The target was a thiol-disulfide oxidoreductase from Actinomycetes: MRRGLMLNDGDCGFCMRTAALVPRLGVDIDASTIQEVDLAALGVDADRAQVEMPYVHPDGRVDYGHRAFAAILATGPLPWRAVSRVMTSRAVDPLARRAYHWVAANREKLPGGTPSCALPPAAG

The starting antibody Fv, numbered sequentially along each chain, was: VH: QVQLVESGGGVVQPGRSLRLSCAASGFTFSKYAMHWVRQAPGKGLEWVALIKDDGIEKYYADSVKGRFTISRDNSKNTVYLQVNTLRAEDTALYYCARRAPSTSGSSGYYLDYWGQGTLVTVSS VL: QSVLTQPPSVSAAPGQMVTISCSGSSSKLAILLISWYQHLPGTAPKLLIYDNNKRPSGIPDRFSGSKSGTSVTLGITGLQTGDEADYYCGTFDSSLQAWVFGGGTKLTVL

Folding the sequences together gives this model.
Amino acid sequence: MRRGLMLNDGDCGFCMRTAALVPRLGVDIDASTIQEVDLAALGVDADRAQVEMPYVHPDGRVDYGHRAFAAILATGPLPWRAVSRVMTSRAVDPLARRAYHWVAANREKLPGGTPSCALPPAAG
Amino acid sequence: QVQLVESGGGVVQPGRSLRLSCAASGFTFSKYAMHWVRQAPGKGLEWVALIKDDGIEKYYADSVKGRFTISRDNSKNTVYLQVNTLRAEDTALYYCARRAPSTSGSSGYYLDYWGQGTLVTVSS
Amino acid sequence: QSVLTQPPSVSAAPGQMVTISCSGSSSKLAILLISWYQHLPGTAPKLLIYDNNKRPSGIPDRFSGSKSGTSVTLGITGLQTGDEADYYCGTFDSSLQAWVFGGGTKLTVL
Repeated sequence: MRRGLMLNDGDCGFCMRTAALVPRLGVDIDASTIQEVDLAALGVDADRAQVEMPYVHPDGRVDYGHRAFAAILATGPLPWRAVSRVMTSRAVDPLARRAYHWVAANREKLPGGTPSCALPPAAG
Repeated sequence: QVQLVESGGGVVQPGRSLRLSCAASGFTFSKYAMHWVRQAPGKGLEWVALIKDDGIEKYYADSVKGRFTISRDNSKNTVYLQVNTLRAEDTALYYCARRAPSTSGSSGYYLDYWGQGTLVTVSS
Repeated sequence: QSVLTQPPSVSAAPGQMVTISCSGSSSKLAILLISWYQHLPGTAPKLLIYDNNKRPSGIPDRFSGSKSGTSVTLGITGLQTGDEADYYCGTFDSSLQAWVFGGGTKLTVL
């Protein structure tokens, strides 16, 4: 795999809309959806992929959620690489994780959200 | 039992229009994306259009873009295909199909139930 | 752009086994999920295999799917005359926002 692969939720209007904006960042990645690809063949955790967006690195490592977004930004121009380092810094990482999960939990209510954007119920 | 019943086909002259309907039963229609797929005489299956559960996101094959319009009425459990500016190459059996639901064990990117089709013949 | 290629026809005797291939020019096919459909003359198409190798309820286990890289195959064992049909592979390509079907394979049971 020459470029990393961003895997968004193809059934979620918000997720598809935000994914359409990613090329404008100048990042060097490919994009697809969690529904159209064989997640097991890519080493992606299917349950986690429904909650947090995966990113598959060219070497086969997988990041999820805000760390996936940080990894995507790291492929881009210098300003975005700097943002990536800040997002994953010791001080900011917990805040970025919480912000990501808030957005993920509320994406059905955001512009372009659909009922299929709703996160699956937490495992009991 | 899931059931899909197409109607509205017929023999029409080139340049004319038809409205195809697909009545759905046996499932919660409003939660499913719906597709139209056609088969010309002696040819294979050709995907035509899809409409997502929200009724807003719609996608079309290049061969029909600008001429066909997909829509749905969730209160009537019905998906429609307005076929305008018909050409001889649009002659086909038109199938309605349901996209499967996405689950933790399944992508949902397959067409699990199909109707019997409605025949459109474009003839002078 | 992916174009799915299938042999136009295959044949075998009742009780025997046949395989039907589905291939594409895109390396993306290696990571895509493939589904298979049976189309018996005069009936609705029917889902046989989803997610490369899974069978829906009601499909006998003599139907199997496999995928290795870009090599995609439907296997049918214990052939019956009722299996005489057209078989299609299909996939969704999000870059096109479109379903793509193979050209179809006519199975003849001699």

All structures here were computed, so every effect on binding is a prediction rather than a measurement.

The first design combined VH E57->H with VL L32->W, L33->N and S94->R. VH E57 had grazed target G13 and M16. VL L32 had rested on target E36, VL L33 had lain along E36 through D38 with a backbone hydrogen bond to E36, and VL S94 had also hydrogen-bonded to E36. Together, the substitutions were expected to weaken binding. No reliable pose emerged, and although disruption around target E36 was plausible, no single substitution could be blamed.

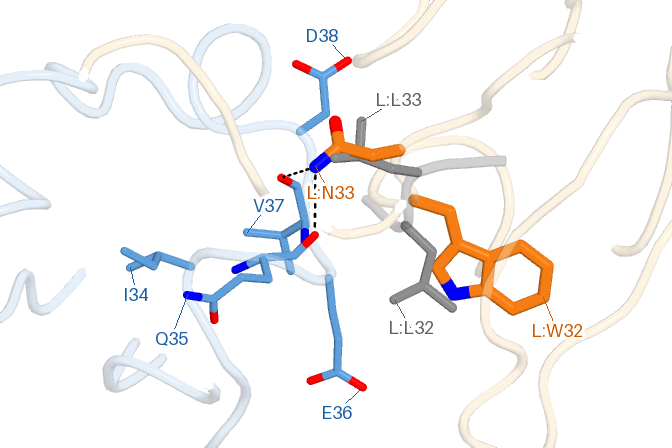
VL L33->N and L32->W beside target I34 through D38, with old side chains gray, new ones orange and target residues blue. Each close-up shows one of several predicted models, with close polar atoms joined by dashes; a bond that most other predictions lack is treated as absent in the text.

The next design made one change to the starting sequence, VL S94->L in CDR-L3. The serine had hydrogen-bonded to target E36 through its backbone and side chain. The predicted outcome for binding was a decline. The complex could not be placed with confidence, but leucine has no hydroxyl to offer a carboxylate, which probably mattered.

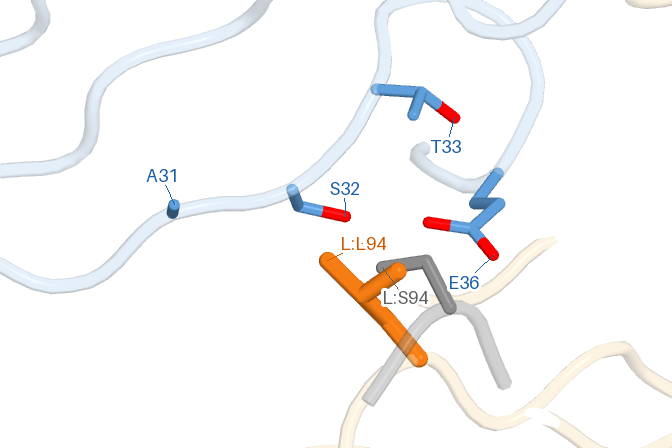
VL S94->L with target A31, S32, T33 and E36.

VH G108->S altered a CDR-H3 glycine that had made no consistent contact with the target. What it produced in the model was tighter binding. The serine only brushed target Q35, but neighboring VH Y109 gained a backbone-to-backbone hydrogen bond with that residue. Replacing a flexible glycine may have steadied the loop. This design became the parent sequence, the base for further substitutions.

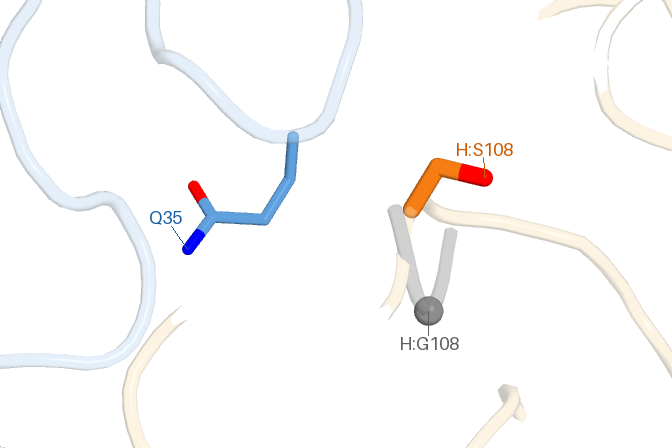
VH G108->S beside target Q35.

VH S104->R lengthened a CDR-H3 residue that had scarcely reached target Q50. In this variant, predicted recognition of the target improved over the parent sequence. The arginine hydrogen-bonded to the backbone of target P121, suggesting that a larger residue could engage surface that serine could not. The substitution was carried forward.

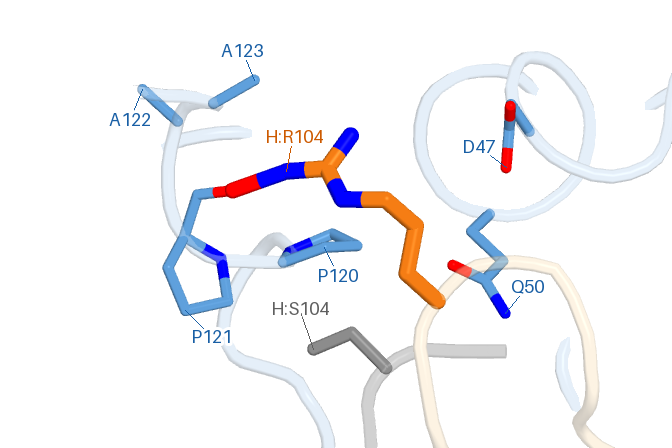
VH S104->R near target D47, Q50 and P120 through A123, with the old binder laid onto the new pose.

Another design joined the reversion VH R104->S to VL I31->Y, L33->Q and S94->R. VH R104 had bonded to target P121. VL I31 and L33 had covered target V37 and paired their backbones with target D38 and E36, respectively, while VL S94 had touched target T33 and bonded to E36. Where these substitutions were made, modeled affinity fell sharply. There was no trustworthy pose to inspect. The changes at VH 104 and VL 94 were reasonable suspects given the earlier designs, but their shares could not be separated from the rest.

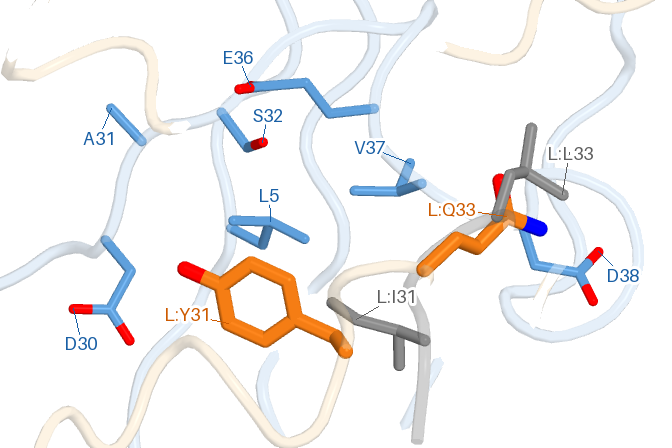
VL I31->Y and L33->Q with target L5, D30 through S32 and E36 through D38.

The same parent sequence then received VH S102->W, S107->G and Y109->F with VL K28->R. VH S102 had hydrogen-bonded to target D11, and VH S107 had skimmed D11, I34, Q35 and Q50. VH Y109 had lain against target Q35 and E36, and VL K28 had formed a salt bridge with E36. Carrying these substitutions, the binder formed a computed interaction weaker than that of the parent sequence. VH W102 settled against target I34, Q35 and Q50, and VL R28 kept the salt bridge while adding bonds to target A31 and S32. The backbone bond to target Q35 moved from VH 109 to VH S108. These additions did not explain the decline, a reminder that new contacts need not make a better design.

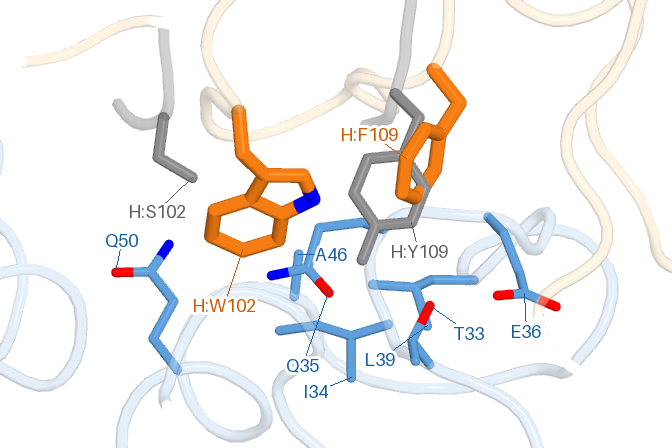
VH Y109->F and S102->W among target T33 through E36, L39, A46 and Q50.

VH E57->Q, S102->K, G105->A and S106->I came next. VH E57 and S106 had only grazed target G13 and Q50, respectively, while VH S102 had bonded to target D11 and the VH G105 backbone to target D47. The set was expected to improve binding. VH I106 nestled against target I34, Q35, A46 and Q50, and VL I31 picked up target L42, whereas the other new residues made only glancing contact. Covering a partly nonpolar patch with isoleucine was a plausible reason, though it was not tested alone. All four substitutions entered the parent sequence.

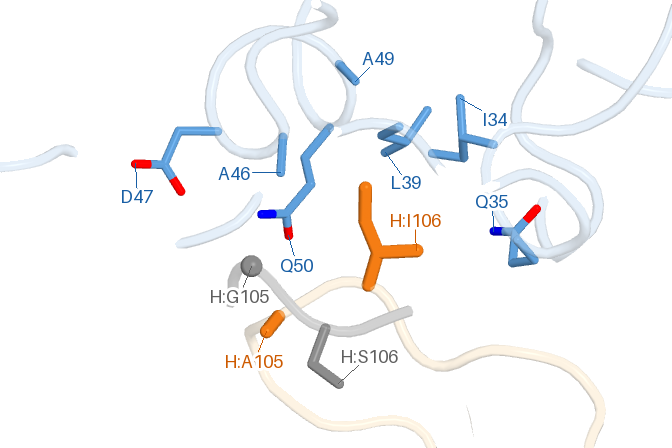
VH S106->I and G105->A with target I34, Q35, L39, A46, D47, A49 and Q50.

A single change followed, VH Y109->H, where the tyrosine had leaned on target Q35 and E36. The predicted outcome for binding was essentially no change. Histidine covered the same residues, while VL K28 gained a hydrogen bond to target S32 and VL I31 lost contact with target L42. A smaller ring apparently sufficed, but the parent sequence kept tyrosine.

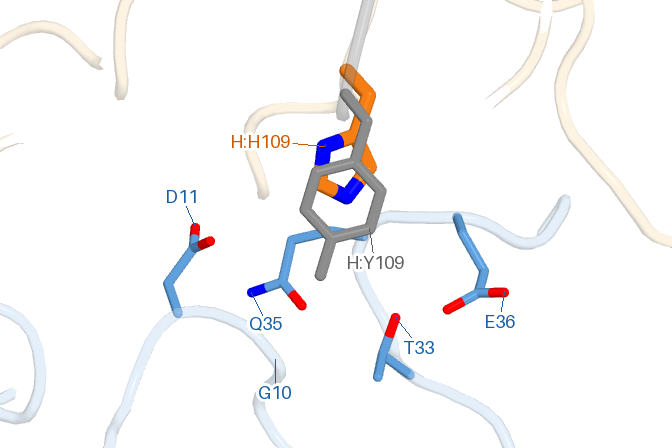
VH Y109->H with target G10, D11, T33, Q35 and E36.

VH R99->L and S107->Q were then combined with VL I31->L and L32->I. VH R99 had formed a salt bridge with target D11, and VH S107 had brushed D11 and Q35. VL I31 had sat against target V37 and L42 with a backbone bond to D38, and VL L32 had rested on target E36. What the combination produced was much weaker predicted binding. VH L99 and VL I32 made no lasting contact, VH Q107 and VL L31 touched only lightly, and the salt bridge from VL K28 to target E36 disappeared. VH Y109 gained a hydrogen bond to target D11. Lost charge pairing and a loosened CDR-L1 may both have contributed.

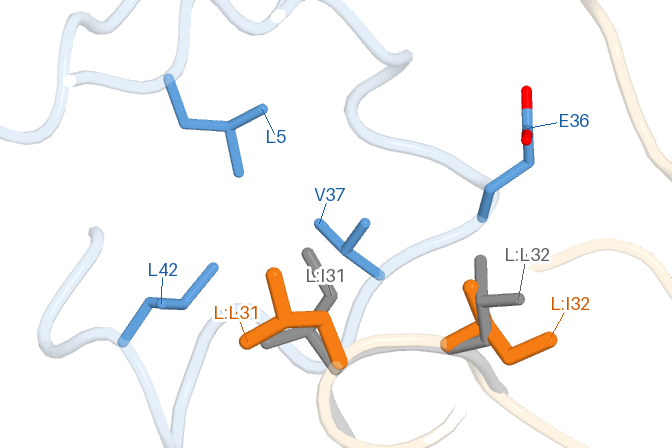
VL I31->L and L32->I with target L5, E36, V37 and L42.

VL D93->R reversed the charge of an aspartate that had sat close to target E36, itself negative. With this substitution, computed affinity dropped. The arginine hardly reached target E36, and VL K28 lost its salt bridge there. The aspartate may have helped position that lysine, so removing an apparent repulsion could have upset a useful arrangement of charges.

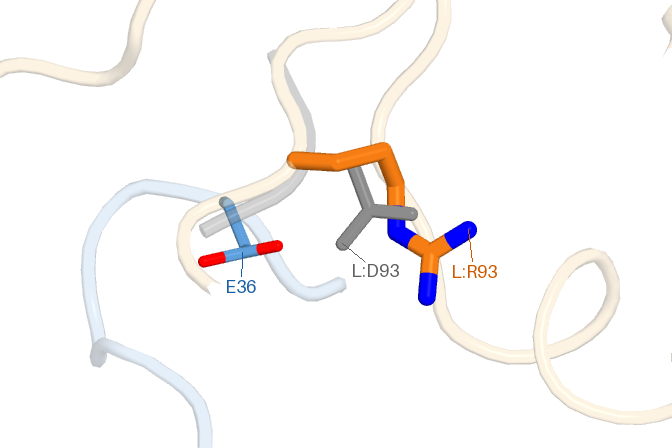
VL D93->R beside target E36.

VH I106->V trimmed the side chain that had fitted against target I34, Q35, A46 and Q50. Carrying valine, the binder formed a modeled interaction that roughly matched that of the parent sequence. Valine retained target I34, Q35 and Q50 and exchanged A46 for L39. Either branched nonpolar residue seemed to suit the patch, and isoleucine stayed.

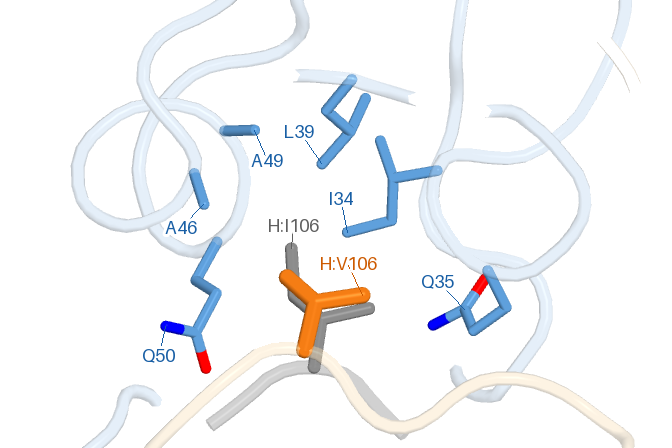
VH I106->V with target I34, Q35, L39, A46, A49 and Q50.

VL S94->E returned to the serine that had hydrogen-bonded to target E36. It was expected to weaken binding greatly. No dependable pose was obtained. Both leucine and glutamate were larger than serine and lacked its hydroxyl, which could explain their shared direction, and repulsion from target E36 probably added to the cost of glutamate.

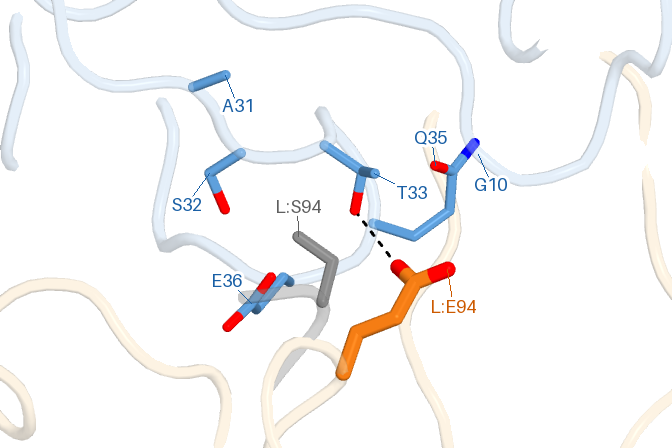
VL S94->E with target G10, A31 through T33, Q35 and E36.

The next change was VH S107->Y, at a serine that had lightly touched target D11 and Q35. The computed outcome for binding was a decline. Tyrosine lay against target I34, L39 and A46, while VL I31 lost its contact with target L42. The ring may have crowded a patch already served by VH I106.

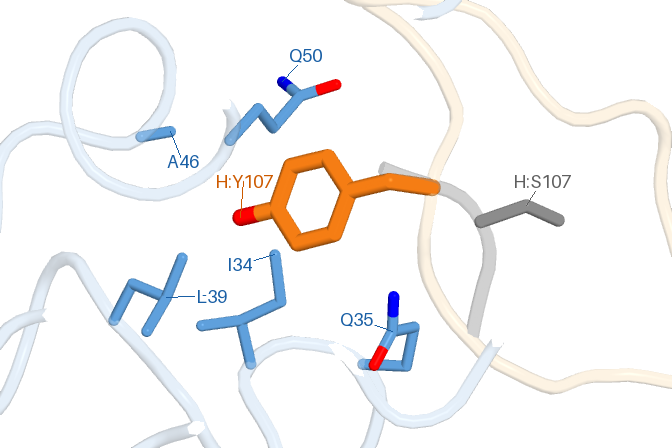
VH S107->Y with target I34, Q35, L39, A46 and Q50.

VL F92->E replaced a CDR-L3 phenylalanine that had only marginal contact with target E36. In this variant, predicted recognition was far poorer than in the parent sequence. The glutamate likewise grazed target E36. Elsewhere, VH K102 gained a salt bridge to target D9, VH Y109 bonded to target D11, and VH I106 lost target Q35. These shifts hardly accounted for so large a loss. The ring may have supported the surrounding loops, and another negative charge near target E36 was probably unfavorable.

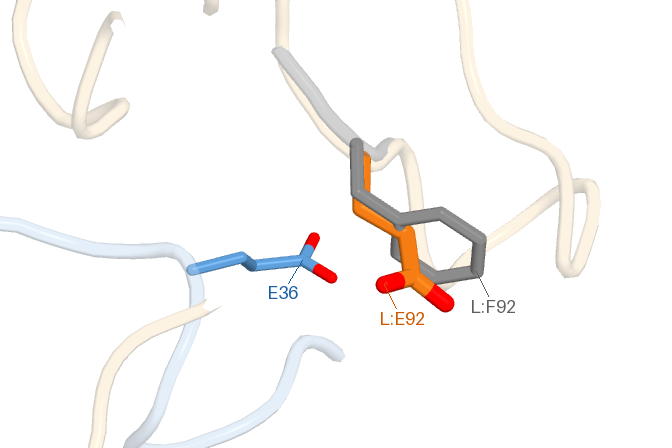
VL F92->E beside target E36.

VH R104->I replaced an arginine that, in this parent sequence, had merely skirted target Q50, P120 and P121. Where this substitution was made, predicted affinity was about preserved. The isoleucine backbone hydrogen-bonded to target Q50. Neither the positive charge nor the earlier bond to target P121 therefore seemed essential, and the advantage over serine may have come from size or loop shape. Arginine was retained.

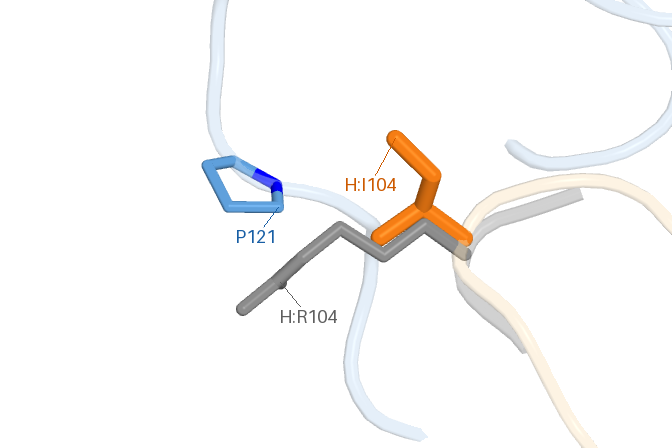
VH R104->I beside target P121.

The best design overall carried VH E57->Q, S102->K, S104->R, G105->A, S106->I and G108->S, with VL unchanged. It had a confidently modeled interface and was predicted to bind far better than the starting antibody.

Its sequence was: VH: QVQLVESGGGVVQPGRSLRLSCAASGFTFSKYAMHWVRQAPGKGLEWVALIKDDGIQKYYADSVKGRFTISRDNSKNTVYLQVNTLRAEDTALYYCARRAPKTRAISSYYLDYWGQGTLVTVSS VL: QSVLTQPPSVSAAPGQMVTISCSGSSSKLAILLISWYQHLPGTAPKLLIYDNNKRPSGIPDRFSGSKSGTSVTLGITGLQTGDEADYYCGTFDSSLQAWVFGGGTKLTVL

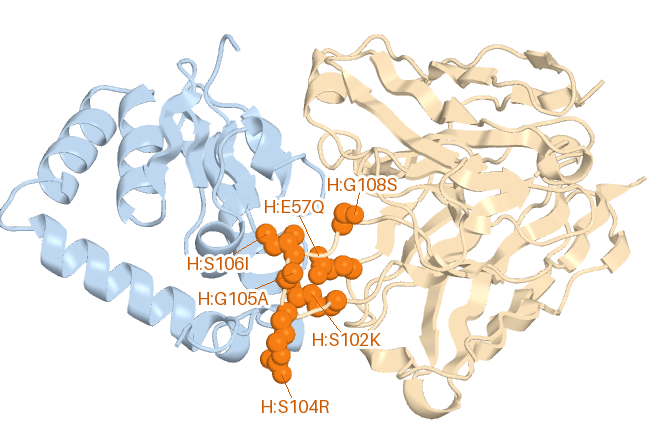
The whole final complex, with the target pale blue, the binder pale orange and side chains that differ from the start as orange spheres.

Taken together, the predictions favored a binder that held the target stretch from I34 to D38, especially E36. That glutamate was met by a positive charge at VL K28, a small hydroxyl at VL S94 and a ring at VH 109, either tyrosine or histidine. Aliphatic VL I31, L32 and L33 lined the stretch, with VL I31 and L33 also pairing backbones with it. VH R99 supplied a positive partner for target D11, while VH K52, D53 and D54 met target G10, S116 and T114, respectively.

The predicted gains centered on CDR-H3: serine over glycine at VH 108, a residue larger than serine at VH 104, and a group of substitutions that included a branched nonpolar side chain at VH 106. The predictions disfavored larger residues at VL 94, glutamate at VL 92, arginine at VL 93 and tyrosine at VH 107, as well as the combinations that altered CDR-L1 or removed VH R99.